The target is a DUF2917 domain-containing protein from Roseateles.

Target sequence: MDSTITRTEITALPGSQRQQLELPASAASQLLKLRPGQRLLVQVSQGCLWLTRDGHLDDIFLPRGAQLQLQQAGNYRLGAFGPADAAVITSAL

Starting nanobody, numbered sequentially along the chain: QVQLQESGGGLVQPGGSLRLSCAASGTFSGNLLLGWYRQAPGKERELVASIAASGVTAYAESVEGRFTISRDNVKNTLYLQMNSLKPEDTAMYYCRDRYTDSWGQGTQVTVSS

Co-folded model of the target and the binder:
């Protein structure tokens, strides 16, 4: 059984405290689902993060060392922005 | 479910210019993260430039200062202005959307004397 969240889809799991996501520059965006009542802290550990929420027109760009709290339920897409690989840490709040 | 179609490729002499277009259509529920990629014979596909809906851009080092990416959010059309073309820019150029991971079919750019 693959015990890591797959490279194609990542769901915010109940009870998870911290997950690390690798976001290669060449890879497809990864899906992060946030359920009602869940909150996540997203911290960029490498590269630059592109993040968007389905149904919304705003893009969010976070450089290395930046963070963002996700508080609204929905489907989010995450990926590296530009030619450099990115990595993020997600933490349940 | 995004459809991407490139145009504007062709044969050009070194030092010349071309403008590529990519029309994006179809059904999507979020912002498109659009980019140009290229693949020369015998090489892996590489990012040339990307642009978000907000207008933020990124470029490969090999094209910075010579190529300009832009987009028209009303028409959902992506552009690549390529100036000061060199033989090493010869490649198939592809439009890609990172949100849906959709690719166009490609347009050939050939730079030779």
């Amino acid at each position: 059984m693959d015990s890591t969240i797959t490279r194609t889809e990542i769901t915010a799991l109940p009870g998870s405290q911290r997950q690390q996501l690798e976001l290669p520059a060449s890879a497809a965006s990864q899906l992060l689902k946030l359920r009602p009542g869940q909150r996540l802290l997203v911290q960029v550990s490498q590269g630059c993060l592109w993040l968007t929420r389905d149904g919304h027109l705003d893009d969010i760009f976070l450089p290395r060392g930046a963070q963002l709290q996700l508080q609204q339920a929905g489907n989010y897409r995450l990926g590296a922005f530009g030619p450099a690989d990115a990595a993020v840490i997600t933490s349940a709040l | 479910q995004v459809q991407l179609q490139e145009s504007g490729g062709g044969l050009v002499q070194p030092g010349g210019s071309l403008r590529l277009s990519c029309a994006a259509s179809g059904t999507f529920s979020g912002n498109l993260l659009l980019g140009w990629y290229r693949q020369a014979p015998g090489k892996e596909r590489e990012l040339v430039a990307s642009i978000a809906a907000s207008g933020v851009t990124a470029y490969a080092e090999s094209v910075e200062g010579r190529f300009t990416i832009s987009r028209d959010n009303v028409k959902n059309t992506l552009y690549l202005q390529m100036n000061s073309l060199k033989p090493e820019d010869t490649a198939m150029y592809y439009c890609r959307d990172r949100y849906t991971d959709s690719w166009g079919q490609g347009t050939q750019v050939t730079v030779s004397s």

All structures and binding effects described here are computed predictions rather than experimental measurements.

The first design carries R98K in the binder's CDR3, and predicted binding is stronger. Arginine hydrogen-bonds to the backbone of target A25, A27 and A80. Lysine gives up the A27 bond but rests against target S29 and W50, suggesting that the slimmer cation fits better. Binder Y37 also gains contact with target S26, while binder A53 loses its bond to target D59. This becomes the working design.

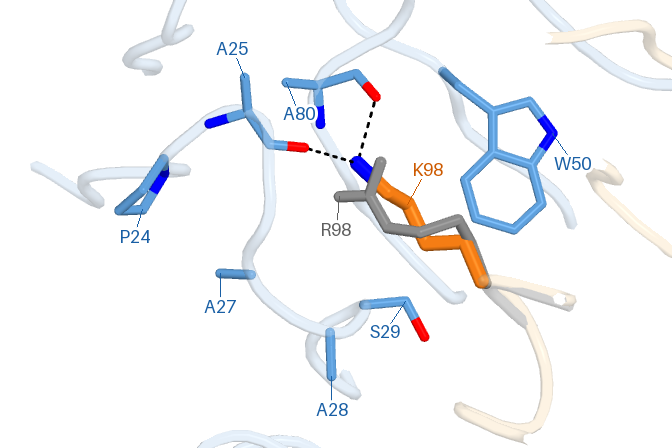
R98K near target A25, W50 and A80, with the old side chain gray, the new one orange and target residues blue. These views use one predicted model apiece and draw its polar contacts as dashes; the text follows the consensus of the predictions, so the two can differ.

G30V+K98I is predicted to destabilize the complex severely, and no reliable binding mode emerges. Binder G30 has no steady contact to lose, whereas isoleucine cannot reproduce the lysine's side-chain hydrogen bonds, a possible cause. Both mutations are discarded.

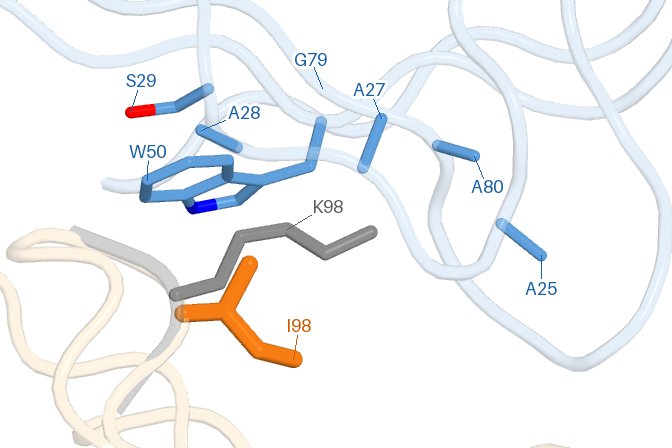
K98I with target A25, S29, W50 and A80.

With G30V+L32S in CDR1, predicted affinity increases sharply. Neither original residue steadily touches the target; now valine lies against target L57 and serine grazes target D59. Binder N31 trades contact with D59 for hydrogen bonds to target T52 and the R53 backbone, and binder S29 loses a backbone bond to target G55. The pair may reseat the loop, and it joins the working design. Valine's acceptance here also points to K98I as the earlier liability.

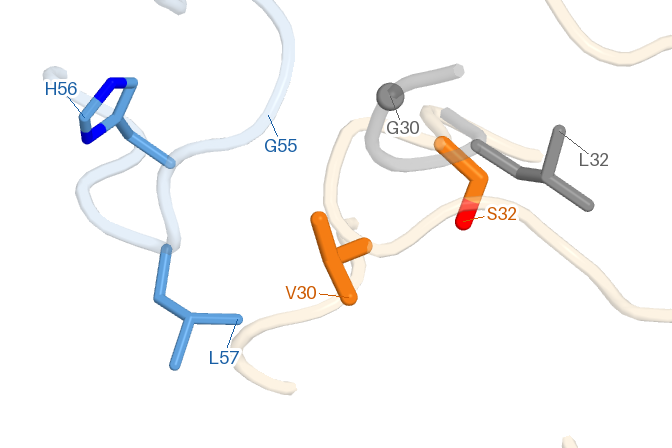
G30V+L32S near target G55, H56 and L57, with the old binder laid onto the new pose.

A58G+K98N brings a large predicted loss, leaving the binder without a dependable placement. Glycine removes the CDR2 methyl group that touches target F81, and asparagine is probably too short to reach the backbone groups that lysine binds. Either could be responsible.

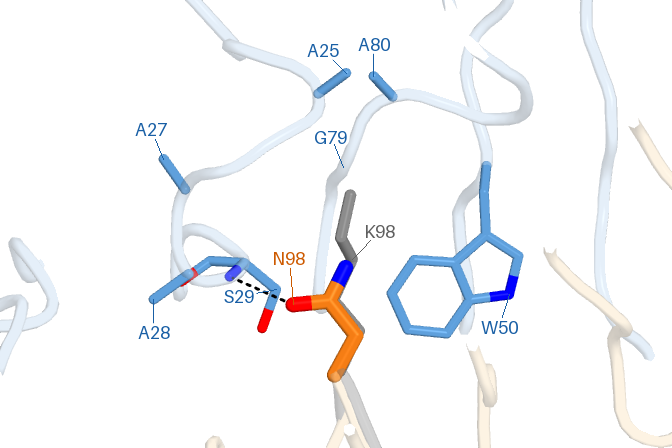
K98N with target A25, S29, W50 and A80.

Predicted binding is much weaker with L33F+Y99L. Phenylalanine retains the CDR1 leucine's contacts with target W50 and F81. In CDR3, however, tyrosine lies across target W50, T52, D54 and R77 and hydrogen-bonds to D54, while its leucine replacement keeps only R77. Binder N31 also loses bonds to the target backbone. The contacts implicate Y99L, although it is not tested alone.

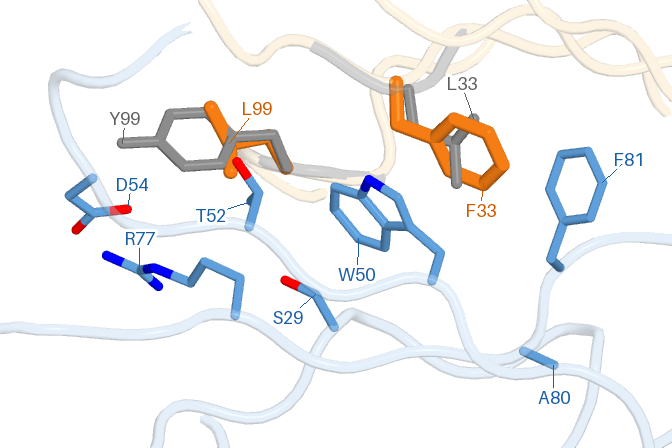
L33F+Y99L with target W50, T52, D54, R77 and F81.

N31S+Y59W is expected to reduce affinity greatly, and the modelled arrangement becomes uncertain. The binder's asparagine hydrogen-bonds to target T52 and the backbone of R53, G55 and H56, a network that the shorter serine is unlikely to span. Tryptophan adds bulk in CDR2, where tyrosine only brushes target P83.

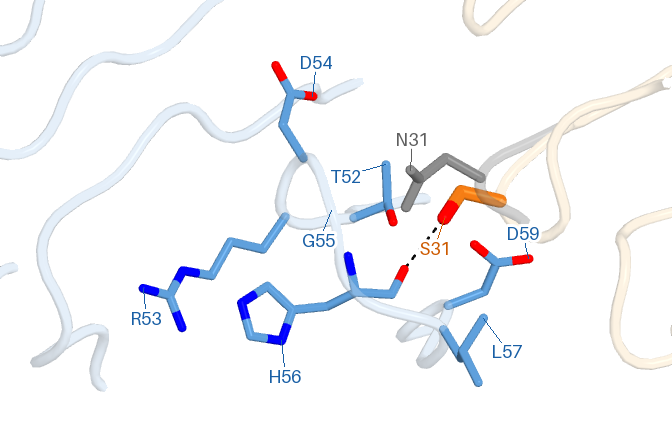
N31S with target T52, R53, G55 and H56.

D101G alone produces a large predicted loss. The CDR3 aspartate sits against target A28, which glycine hardly reaches. Binder K98 exchanges its bond to target A80 for one to A27, and binder N31 loses its bond to target R53. These wider shifts suggest that aspartate helps hold the binder in register, so it stays.

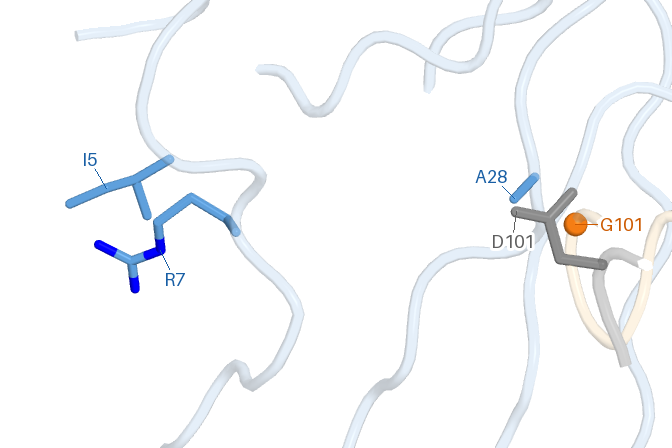
D101G with target I5, R7 and A28.

For L33Y+S54L, the result is a predicted gain. Tyrosine preserves the contacts with target W50 and F81 and adds a hydrogen bond to the target's G82 backbone. In CDR2, a serine that skims target D59 and F61 gives way to a leucine that meets target L57. Either addition could outweigh the lost backbone bond between binder Y99 and target R7. The working design takes both mutations.

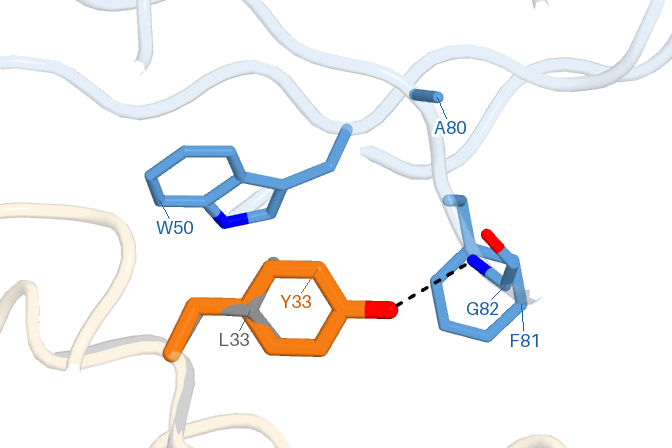
L33Y with target W50, A80, F81 and G82.

Y33F+Y99R is predicted to destabilize the complex strongly, with no trustworthy structure resulting. Phenylalanine lacks the hydroxyl suited to bonding with target G82. Arginine could in principle pair with target D54, but it removes an aromatic ring and puts positive charge near target R77.

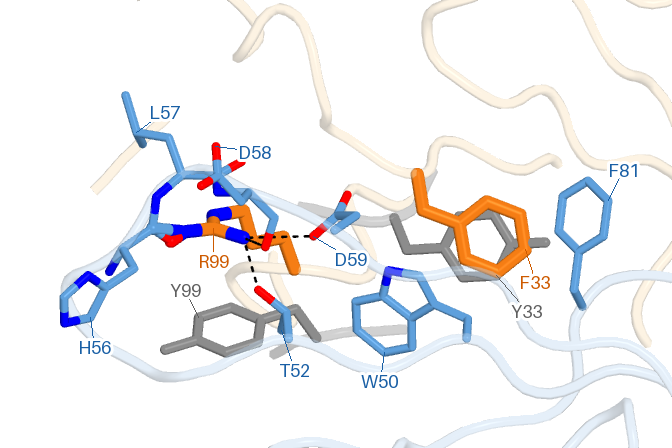
Y33F+Y99R with target W50, T52, D59 and F81.

Predicted affinity decreases steeply with S50K+T57I, and the binder finds no convincing position. The original CDR2 residues make only glancing contact with target G82 and F81, respectively. Crowding by larger side chains is conceivable, but the contacts do not explain the result.

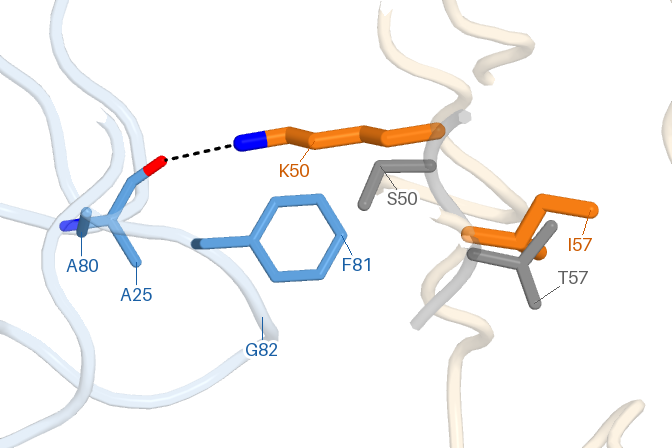
S50K+T57I with target A80, F81 and G82.

R96F+D101Y in CDR3 makes predicted binding far weaker. In the working design, binder R96 hydrogen-bonds to the backbone of target S26 and A27, and binder D101 now forms a salt bridge with target R7. Phenylalanine merely brushes A27 and A28, while tyrosine keeps the A28 contact without the salt bridge. Aromatic bulk appears a poor substitute for these polar interactions.

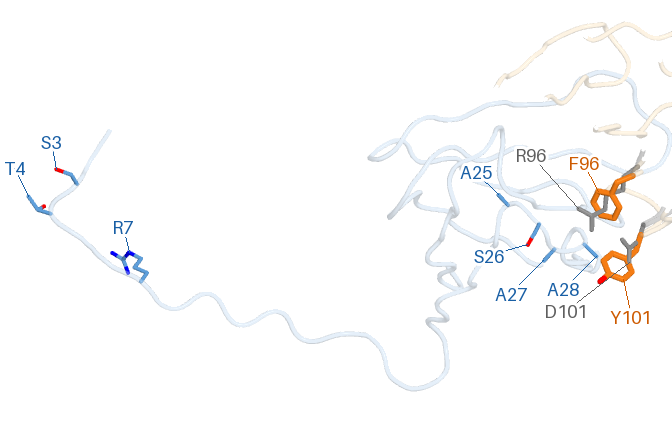
R96F+D101Y with target R7, S26, A27 and A28.

S50E+V56F in CDR2 is expected to reduce affinity substantially. Glutamate gains a hydrogen bond to the target's G82 backbone, but binder Y33 loses its own. Valine touches both target F61 and F81, whereas phenylalanine reaches only F61, and binder V30 parts from target L57. The new bond apparently cannot repay the disturbed fit.

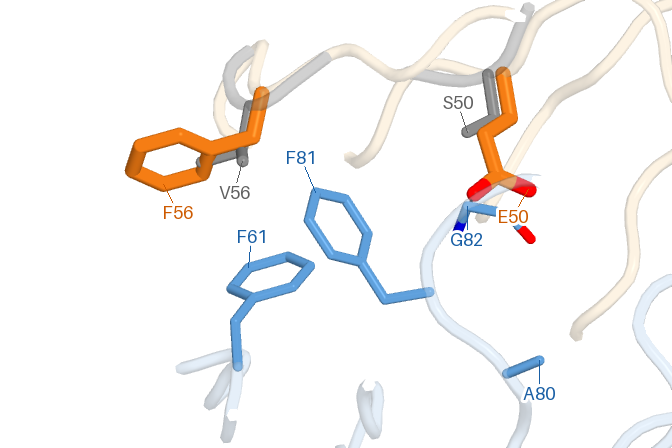
S50E+V56F with target F61, F81 and G82.

A large predicted loss follows S32R+R96T, whose binding geometry is unresolved. Arginine at binder position 32 might seem a match for nearby target D59, but any benefit is hidden. Threonine probably cannot reach the target S26 and A27 backbone as R96 does.

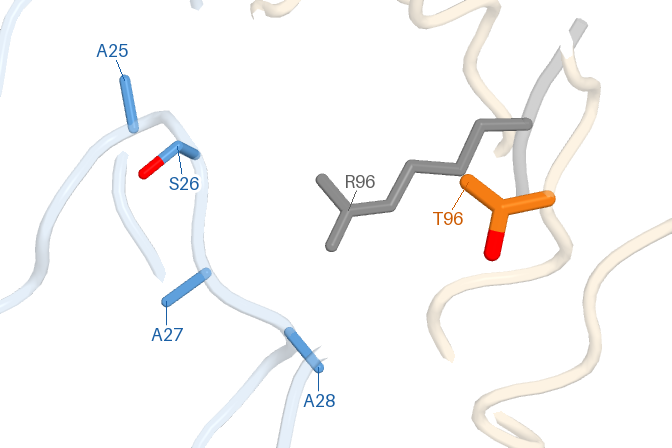
R96T with target A25, S26, A27 and A28.

With N31Y+S32Y, predicted affinity decreases drastically and no credible complex forms. The mutations put bulky rings into CDR1 and remove the amide that bonds to target T52 and the following loop. As with N31S, losing that network is a plausible cause, though a second mutation again clouds the inference.

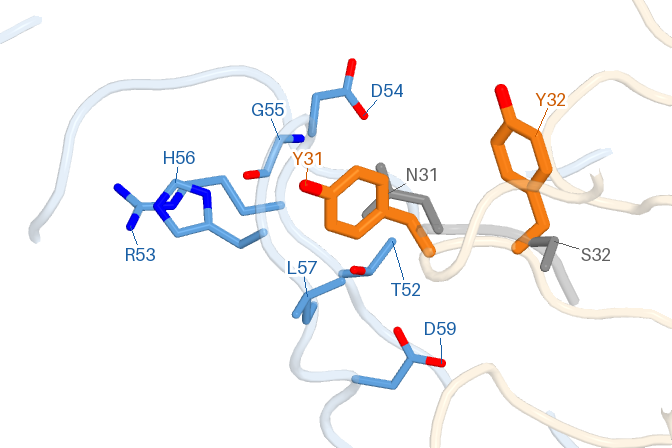
N31Y+S32Y with target T52, R53, G55, H56 and D59.

V30T+Y33G is predicted to destabilize the complex markedly, and the binder's placement is again doubtful. Threonine introduces a hydroxyl where valine meets target G55 and L57. Glycine removes the entire side chain lying against target W50 and F81, probably the greater disruption.

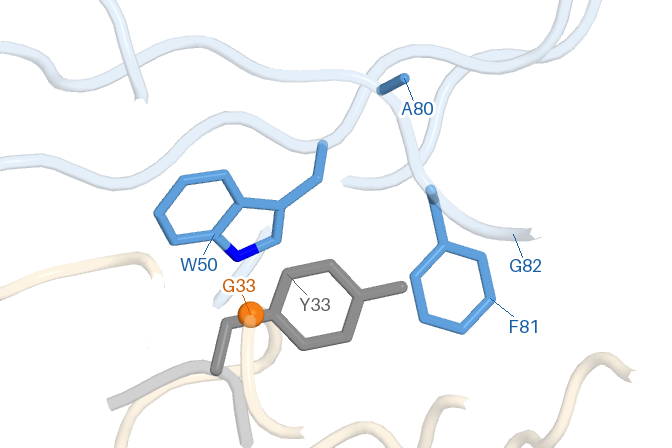
Y33G with target W50, F81 and G82.

V56T leaves predicted binding essentially unchanged. Threonine has nearly the same branched shape as valine and maintains contact with target F61 and F81, suggesting that shape matters more here than strict hydrophobicity. The working design keeps valine.

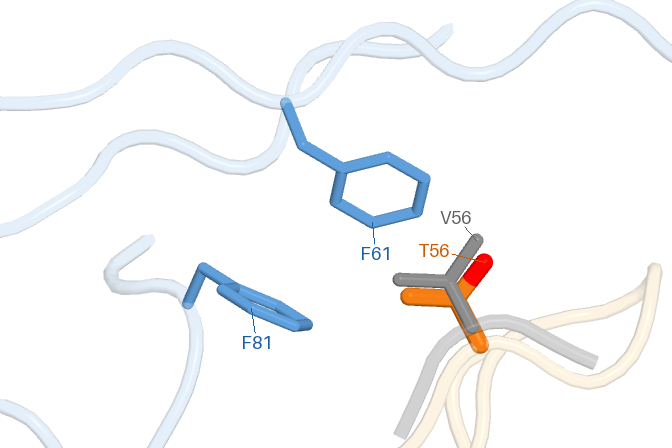
V56T with target F61 and F81.

Predicted binding is much weaker for Y33P+K98T, which yields no well-defined complex. Proline removes the aromatic ring and constrains the CDR1 backbone, while threonine lacks lysine's reach and charge. Both original residues touch target W50, so the pair probably uncovers it from either side.

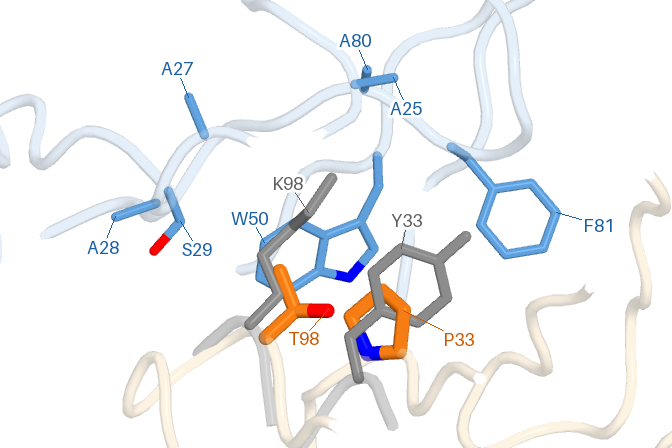
Y33P+K98T with target A25, W50, A80 and F81.

R96N+K98W gives a large predicted loss, again without a reliable orientation. Both CDR3 cations that bond to the target backbone around A25–A27 and A80 disappear. Asparagine is short and tryptophan is broad and rigid, so neither seems able to take over.

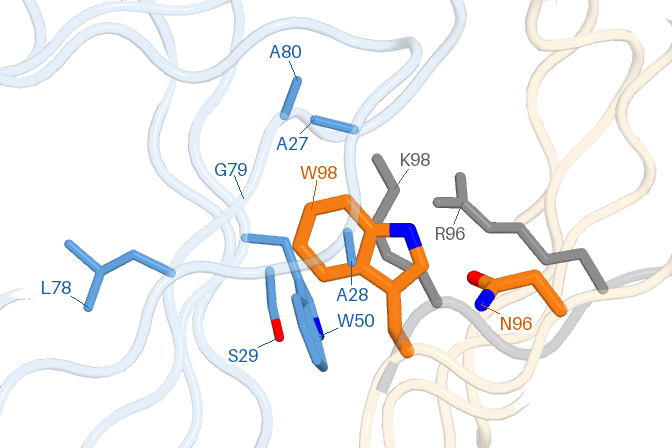
R96N+K98W with target A27, S29, W50 and A80.

The best design overall combines G30V, L32S, L33Y, S54L and R98K. Its modelled interface is confident, and predicted binding is much stronger than at the start.

Final sequence: QVQLQESGGGLVQPGGSLRLSCAASGTFSVNSYLGWYRQAPGKERELVASIAALGVTAYAESVEGRFTISRDNVKNTLYLQMNSLKPEDTAMYYCRDKYTDSWGQGTQVTVSS

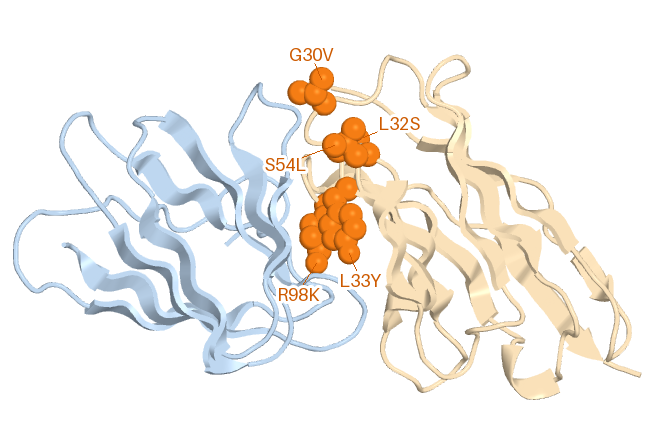
The final complex, with the target pale blue, the binder pale orange and side chains that differ from the start as orange spheres.

The predictions favor long, positively charged hydrogen-bond donors at binder positions 96 and 98, facing the target backbone at A25–A27 and A80, with lysine preferred to arginine at 98. They favor aspartate at 101, beside target R7 and A28, and a compact amide at 31 for the target's T52–H56 stretch. Tyrosines at 33 and 99 suit the surface around target W50, combining ring contact with hydrogen bonds to G82 and D54.

Around this core, the models favor modest aliphatic side chains: binder V30 and L54 against target L57, binder A52, V56 and A58 over target F61 and F81, and framework L47 against target G82 and P83. Threonine serves equally at 56, and serine accompanies the favorable CDR1 arrangement at 32.

The predictions argue against glycine at 101 and, less firmly because the mutations come in pairs, against neutral residues at 96 or 98, replacing N31 or Y99, glycine or proline at 33, and long or bulky side chains at 32, 50 or 56.